# Designing a minibinder against an acyl-CoA thioesterase from Planctomycetia

Target sequence: MDDQPHVVRFRVQYCDTDQMKTYYNARVLEWFEFGRTEFLRALGKPYRLWEAEGVMLPIHEAHIQFDGPAQYDDLLRMTTVLSRPSRARFRFDNRIVHDATDEPVCHGYTVHVVVDSRGRAIRPPTWMADLAVGERG

Starting binder: SLSREDIVLQIVVYPEGEFWAGLLRALHKKTGKVLKSEITLIAKSDISVEQLEEKIVKPHEKEGEEFVEELVNQ

Predicted complex (target, then binder):
Amino acid sequence: MDDQPHVVRFRVQYCDTDQMKTYYNARVLEWFEFGRTEFLRALGKPYRLWEAEGVMLPIHEAHIQFDGPAQYDDLLRMTTVLSRPSRARFRFDNRIVHDATDEPVCHGYTVHVVVDSRGRAIRPPTWMADLAVGERG
Amino acid sequence: SLSREDIVLQIVVYPEGEFWAGLLRALHKKTGKVLKSEITLIAKSDISVEQLEEKIVKPHEKEGEEFVEELVNQ
Repeated sequence: MDDQPHVVRFRVQYCDTDQMKTYYNARVLEWFEFGRTEFLRALGKPYRLWEAEGVMLPIHEAHIQFDGPAQYDDLLRMTTVLSRPSRARFRFDNRIVHDATDEPVCHGYTVHVVVDSRGRAIRPPTWMADLAVGERG
Repeated sequence: SLSREDIVLQIVVYPEGEFWAGLLRALHKKTGKVLKSEITLIAKSDISVEQLEEKIVKPHEKEGEEFVEELVNQ
């Protein structure tokens, strides 16, 4: 796992970060999803591969702390770290800052359980299980 | 400087799509300005309504005390 932390940059779109920032959890979750998706792509494991194996990675839990404002067209930098809290769970920790100043925007994490197409928790395939720190027990 | 008496903690639990959401905010009592905030989301499939107190409210009460300590010690 030589690609951690993974870094992406993106511009704030038409999202309104000056309204109730705590209320725009869907926007921040979309940013977290972008980071997670690009991280897995960089590892050669894009979500298309997971879907082709009949595997999905739904959010079981998410936490978002809002640190500061961001406005349309601000350039943000997100770092993403993958870890394994258990054999069945993948955790992505994200930190978003203004690219030019490093001023914090938000941070948090998502926890995922690997499921099949019916939503039932399953054992991750070996290639998924090796993504973060390798399996130990 | 900011004192404990200047801060109001607000905890709200509400349904949000496929999640139960918990919002924790620390507000300046006189101005209403949001000083710190956090959202927790837990999938409805993983938590029952009876578990909301233990899984969301109590942890946010504990975190709220930490918010107050940080704000007072700035």

All structures and binding changes here come from a computational model assessing predicted interfaces, not from measurement.

## The binder's third strand and the sheet around it

What do S37->Y and I39->R do to the starting binder, our first template?

Result: Computed binding goes down sharply, and the model finds no reliable pose. In the template, S37 and I39 form backbone hydrogen bonds with target F66 and I64, and I39 rests against F66. A charged arginine may suit that nonpolar spot poorly, though the bulky tyrosine could also be responsible.

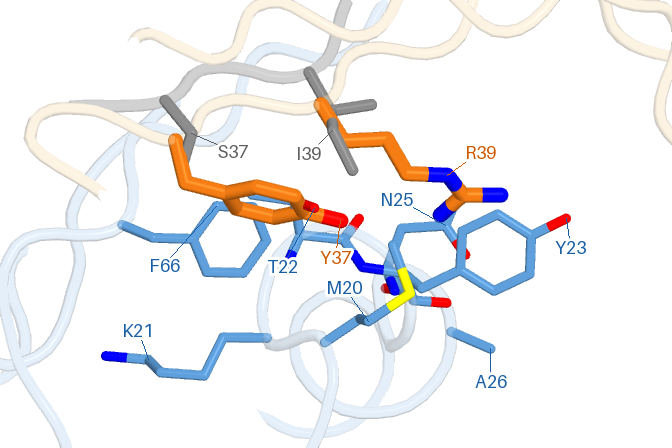
I39->R and S37->Y laid onto the template's pose near target Y23 and F66, with old side chains gray, new ones orange and target residues blue. Only one of the repeated predictions is pictured each time, with dashes for its possible hydrogen bonds; the text goes by what most predictions agree on, which may be fewer bonds.

How does the binder fare with Y14->L in its first strand and I42->A in its third?

Result: This mutant is predicted to bind more weakly. Position 14 has no lasting target contact, and position 42 only grazes target H60 and E61 with either side chain. The contacts do not explain the loss.

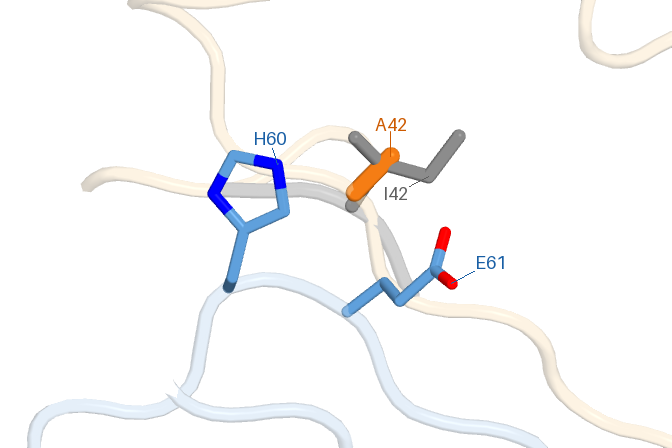
I42->A beside target H60 and E61.

What follows from R25->K, K36->R and I39->L?

Result: Predicted affinity holds about level, and the template stays. L39 keeps the backbone bond to target I64 and lies against both I64 and F66, suggesting that a similar hydrophobic residue can serve here. Position 25 stays off the interface, while R36 brushes target F66 as well as Q65.

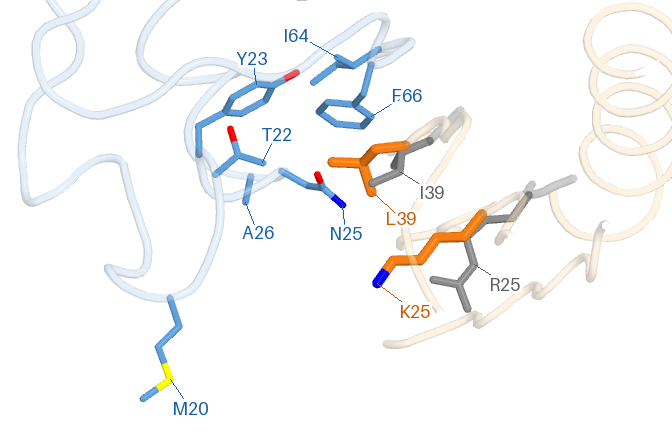
I39->L and R25->K, with target residues including I64 and F66.

What if the binder takes E38->L, I39->N and D46->Q?

Result: Predicted affinity falls steeply, with no dependable pose. Originally, E38 skims target H63, I64 and Q65, and the loop residue D46 hydrogen-bonds to target H60. Polar asparagine replacing the isoleucine beside target F66 is a plausible cause, but no swap is isolated.

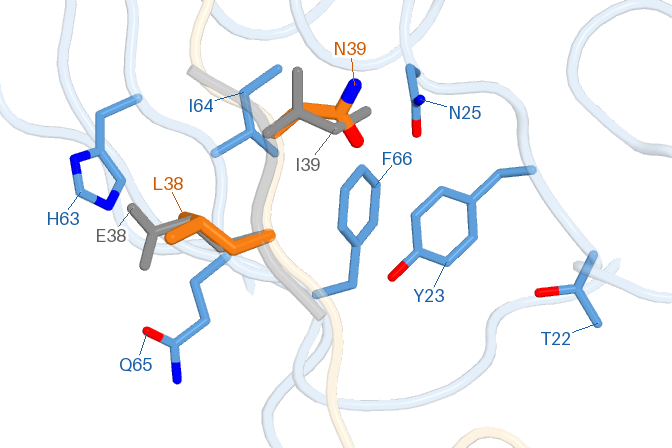
I39->N and E38->L near target H63, I64, Q65 and F66.

How do L23->F, R25->K and L41->E affect the complex?

Result: The mutant is predicted to bind far worse and cannot be placed with confidence. Binder positions 23 and 25 had no steady target contact, whereas L41 nestles against target L29 and A62 and bonds to the A62 backbone. Burying a carboxylate there would probably be costly.

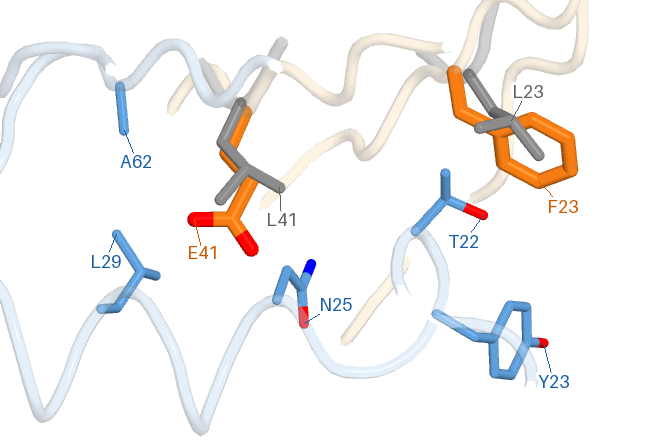
L41->E and L23->F laid onto the template's pose, with target L29 and A62.

What comes of L23->R, S37->P and E38->K?

Result: These swaps are predicted to weaken binding greatly, leaving the pose uncertain. Proline removes the backbone NH at position 37, which pairs with target F66, and lysine reverses the charge near target H63 and Q65. Arginine at position 23, away from the target, might instead disturb the binder's fold.

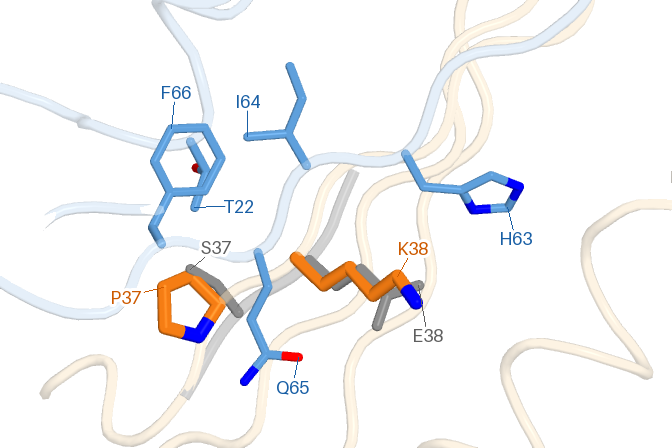
E38->K and S37->P laid onto the template's pose, beside target H63, I64, Q65 and F66.

How does the binder respond to L27->K in its second strand and A43->L in its third?

Result: Computed binding drops a long way, and no convincing pose emerges. In the template, A43 touches target H60 and pairs with its backbone, while L27 makes no regular target contact. Either swap could be responsible, through the fit at H60 or through the binder's own packing.

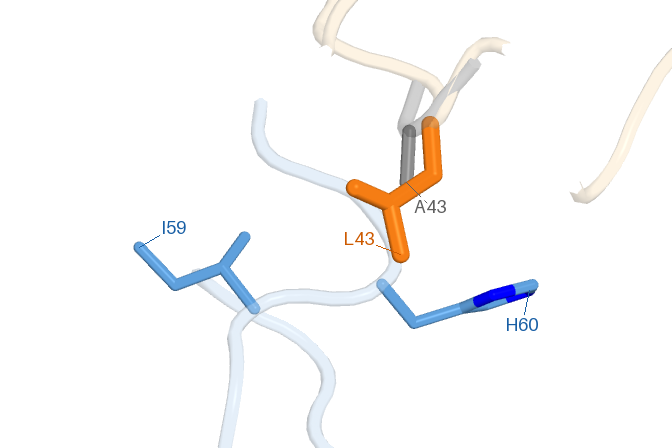
A43->L laid onto the template's pose, near target I59 and H60.

## The contacts around target H60, H63 and F66

What happens when two binder acids change length, in E16->D and D46->E?

Result: Predicted binding is essentially unchanged, so the template stands. E46 reproduces the aspartate's hydrogen bond and packing with target H60, so this loop seems to have room for an extra methylene. Position 16 remains clear of the target.

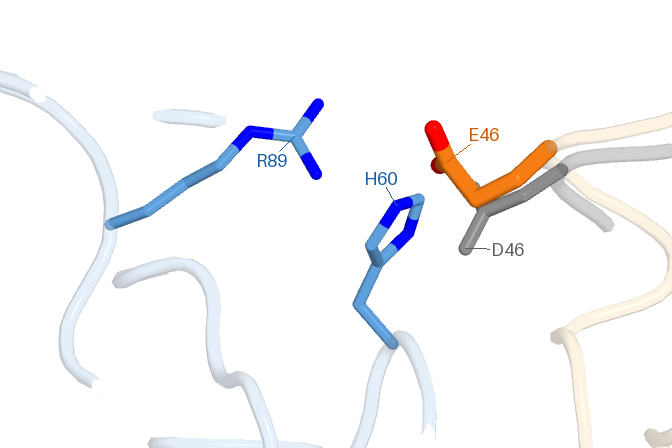
D46->E with target H60 and R89.

What is the effect of E38->T in the third strand and E53->P in the binder's helix?

Result: The mutant is predicted to bind more tightly and becomes the template. T38 settles against target H63, which the glutamate only skimmed, and binder E63 in the helix gains a hydrogen bond to that histidine. Threonine is compact and favors strands, so it may allow a closer fit. P53 does not reach the target but could contribute indirectly.

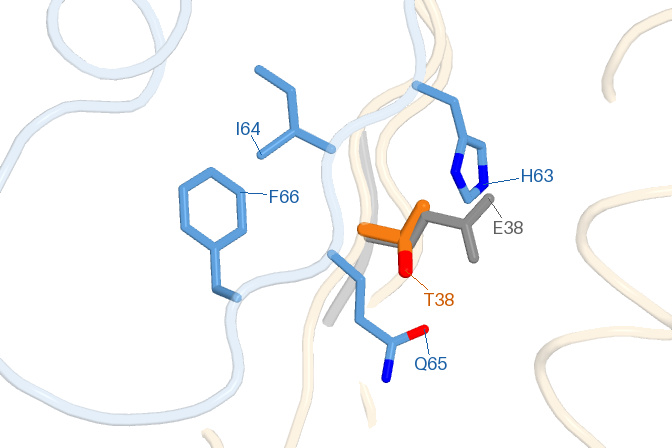
E38->T beside target H63, I64, Q65 and F66.

How does this new template take V13->P, L41->N and K55->Y?

Result: Predicted affinity falls heavily, and the model settles on no trustworthy pose. Asparagine takes away the hydrophobic side chain that met target A62. Neither V13 nor K55 had a steady target contact, though a proline in the first strand could disrupt the binder's sheet.

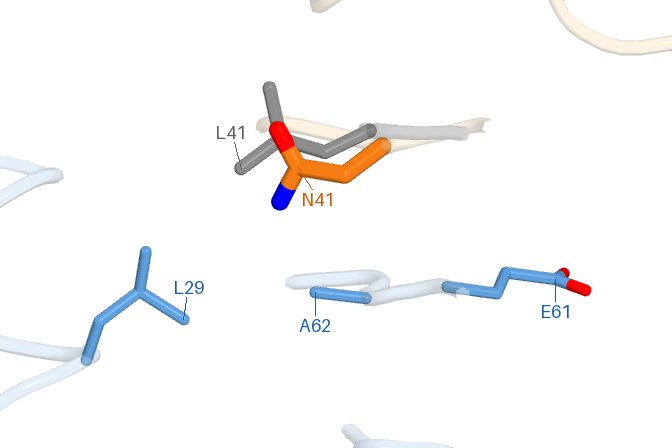
L41->N laid onto the template's pose, near target L29, E61 and A62.

What do F19->M in the second strand and S37->P in the third bring?

Result: Computed binding goes down. F19 lay against target I59, whereas M19 merely brushes H60. P37 retains a backbone bond with target F66, presumably through its carbonyl, and touches M20 and F66, while binder T38 gains contact with target Q65. Losing the aromatic ring may outweigh these additions, or proline may strain the strand.

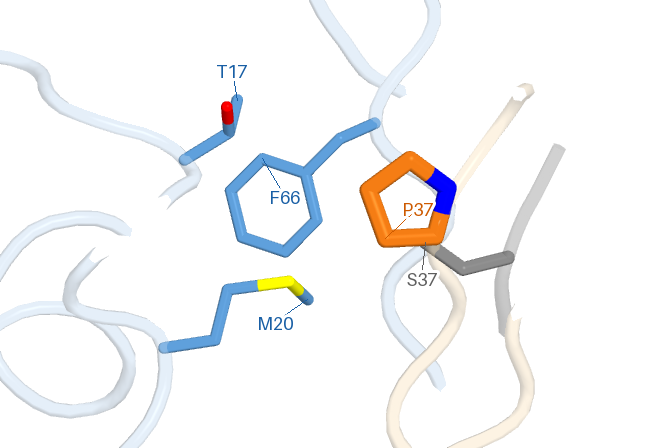
S37->P with target T17, M20 and F66.

Where do K36->N, S37->V and D46->M leave the binder?

Result: It is predicted to bind about as well as the template, which is kept. V37 adds side-chain contact with target F66, and N36 only grazes Q65 and F66. M46 still touches target H60 without the hydrogen bond, and binder F67 loses contact with target Q65. The gains and losses may cancel.

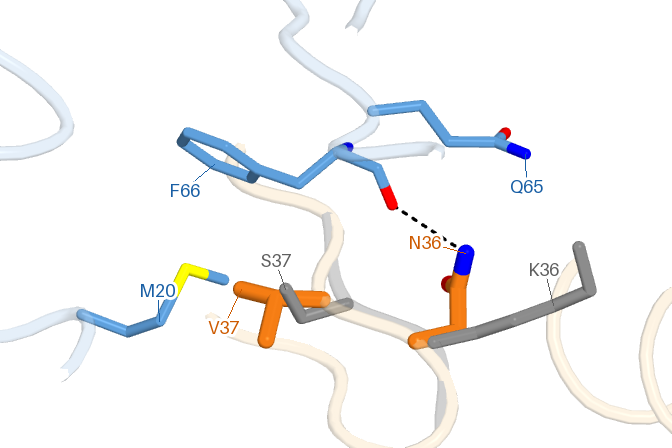
S37->V and K36->N near target M20, Q65 and F66.

What about K33->E in a loop, with T38->S and A43->L in the third strand?

Result: This mutant is predicted to bind much more tightly and takes over as the template. S38 rests on target Q65 where threonine met H63, and the backbone of binder I39 gains a hydrogen bond to H63. L43 keeps alanine's contacts with target H60 while offering more nonpolar surface, and E33 stays off the interface.

The smaller serine may let the strands fit more snugly, although the credit cannot be divided. Since leucine is accepted at position 43 here, L27->K becomes the likelier cause of the earlier loss.

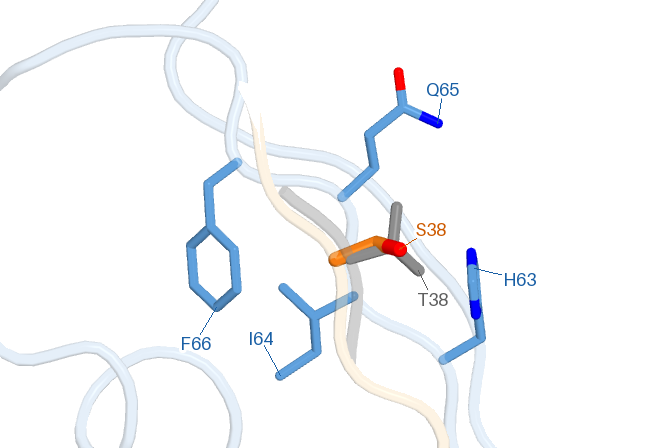
T38->S beside target H63, I64, Q65 and F66.

## The binder's helix and the strand near target I59

What happens with L41->I in the strand and E63->D in the helix?

Result: Computed binding goes down markedly. I41 keeps the backbone bond to target A62 but loses the side-chain contact, perhaps because it branches closer to the backbone. Binder E63 hydrogen-bonded to target H63 and Q65, and the shorter aspartate holds neither. New links from binder S37 to target Q65 and binder K55 to target E61 evidently do not compensate.

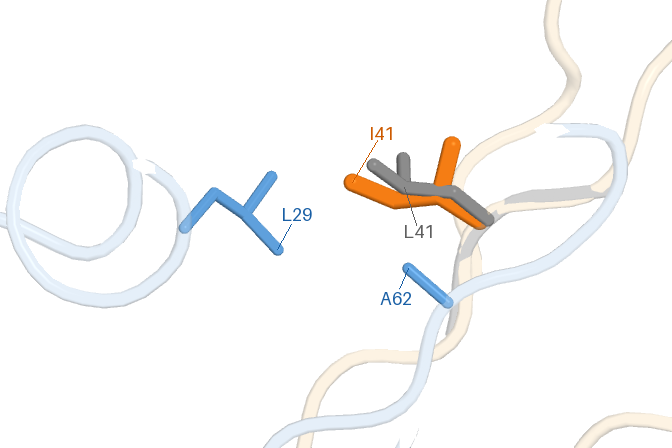
L41->I with target L29 and A62.

How do F19->Y and D46->A compare with the template?

Result: Predicted affinity scarcely moves, and neither swap is carried forward. Y19 preserves the ring's contact with target I59 and adds a hydrogen bond to its backbone. A46 gives up the hydrogen bond to target H60 and most of the contact, while binder L41 slips off target A62. The aspartate seems dispensable, unless the tyrosine is making up for it.

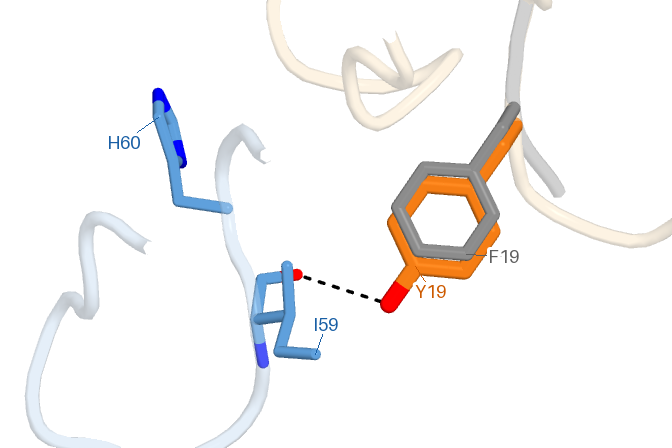
F19->Y beside target I59 and H60.

What do F19->L, S37->G and L41->M produce?

Result: Together they are predicted to weaken binding. L19 hardly reaches target I59, M41 leans on target L29 instead of A62, and G37 keeps its backbone bond with target F66. Binder I39 and T40 lose their hydrogen bonds to target H63, and D46 no longer lies against H60. The smaller residue at 19 and the flexible glycine may both loosen the fit.

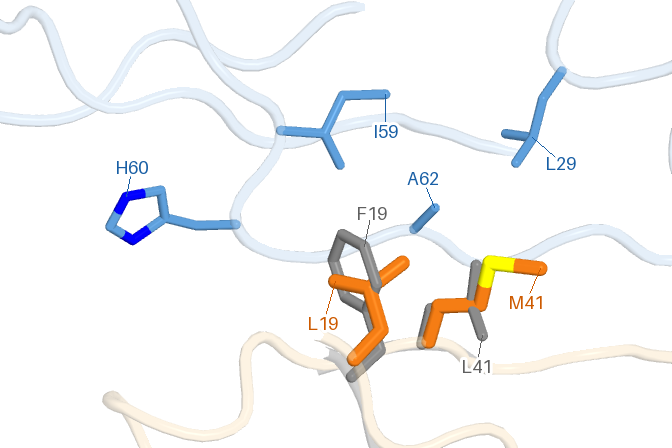
L41->M and F19->L with target L29, I59, H60 and A62.

How does F19->L fare alongside I42->T and the helix swap E70->V?

Result: The mutant is predicted to bind much worse. L19 only skims target I59 and H60, and T42 gives up isoleucine's close contact with target E61. Position 70 remains off the interface. Binder S37 gains a bond to target Q65, but D46, E63 and F67 lose contacts with target H60, H63 and Q65, respectively. Shrinking two neighboring hydrophobic contacts may unsettle the wider interface.

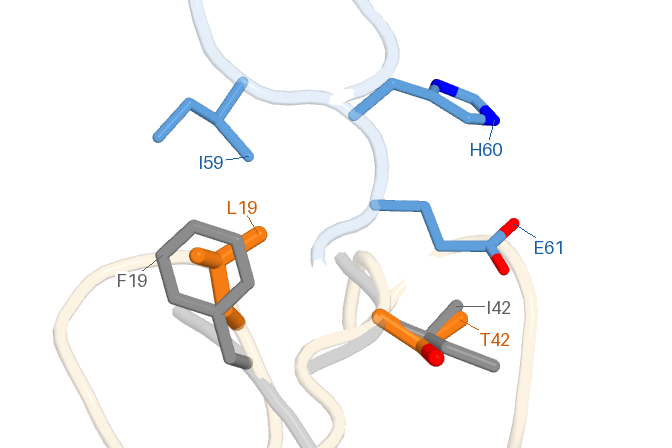
F19->L and I42->T near target I59, H60 and E61.

What is the outcome of K36->G, I39->A and L43->M?

Result: Predicted affinity falls substantially. A39 retains the backbone pairing with target I64 but loses the packing against I64 and F66 and the bond to H63. M43 keeps leucine's contacts with target H60, though binder D46 loses its packing there, and G36 replaces a lysine that only grazed the target. The missing bulk at position 39 is the most apparent explanation.

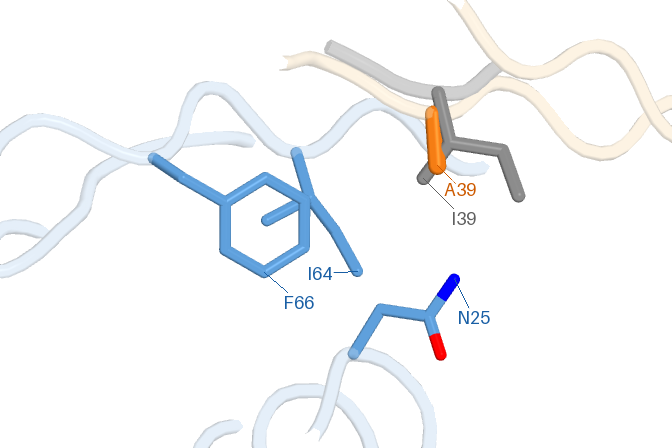
I39->A with target N25, I64 and F66.

What do I42->M, L43->N and E63->Q do?

Result: The binder is predicted to bind more weakly. M42 still meets target E61, and N43 keeps the contacts with target H60 while adding a hydrogen bond to the I59 backbone. Binder Q63 holds target Q65 but releases H63. That lost bond, or the loss of nonpolar surface at position 43, may account for the decline.

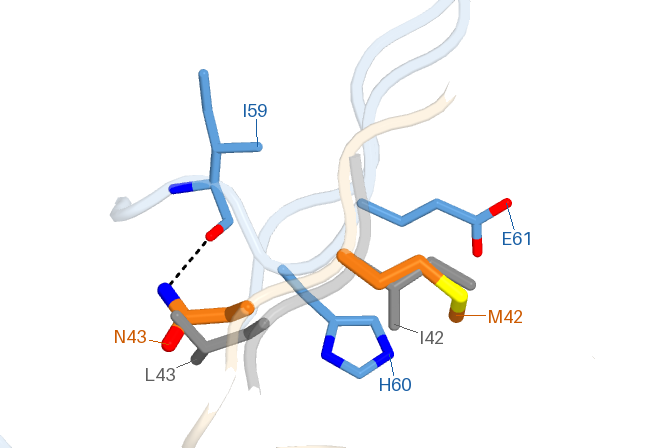
L43->N and I42->M beside target I59, H60 and E61.

## What this target wants from a binder

The best design is the template carrying K33->E, E38->S, A43->L and E53->P relative to the start. It is predicted to bind far better than the starting binder, with a confidently modelled interface.

Final binder: SLSREDIVLQIVVYPEGEFWAGLLRALHKKTGEVLKSSITLILKSDISVEQLPEKIVKPHEKEGEEFVEELVNQ

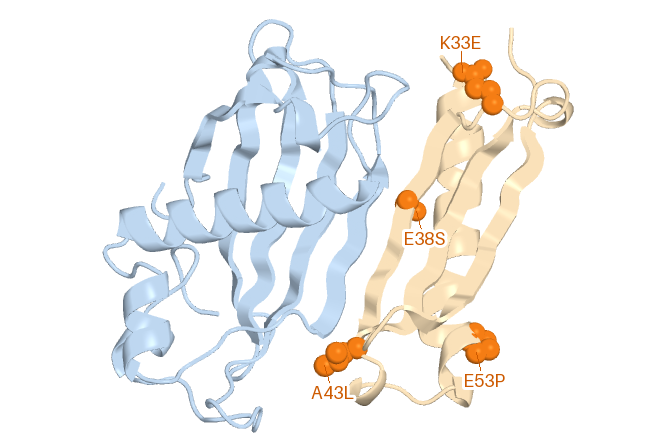
The whole final complex, with the target pale blue, the binder pale orange and side chains that differ from the start as orange spheres.

The predictions favor an antiparallel strand pairing, with binder positions 37, 39, 41 and 43 bonded to the backbones of target F66, I64, A62 and H60. Along that strand, they favor isoleucine or leucine at 39, leucine at 41, a sizeable hydrophobic residue at 42 against target E61, and leucine at 43 against H60. Small polar residues suit positions 38 and 40, near target Q65 and H63.

Beyond the strand, the model prefers an aromatic ring at binder position 19 against target I59, and a glutamate at binder position 63 that reaches target H63 and Q65. Binder F67 also rests on Q65. Positions 36 and 46 appear more forgiving.

The predictions argue against charged or polar residues at 39 and 41, trimming 39 or 42, proline at 37, losing the ring at 19, and shortening or neutralizing E63. Every mutant combines several swaps, so these preferences are inferences from the overall pattern.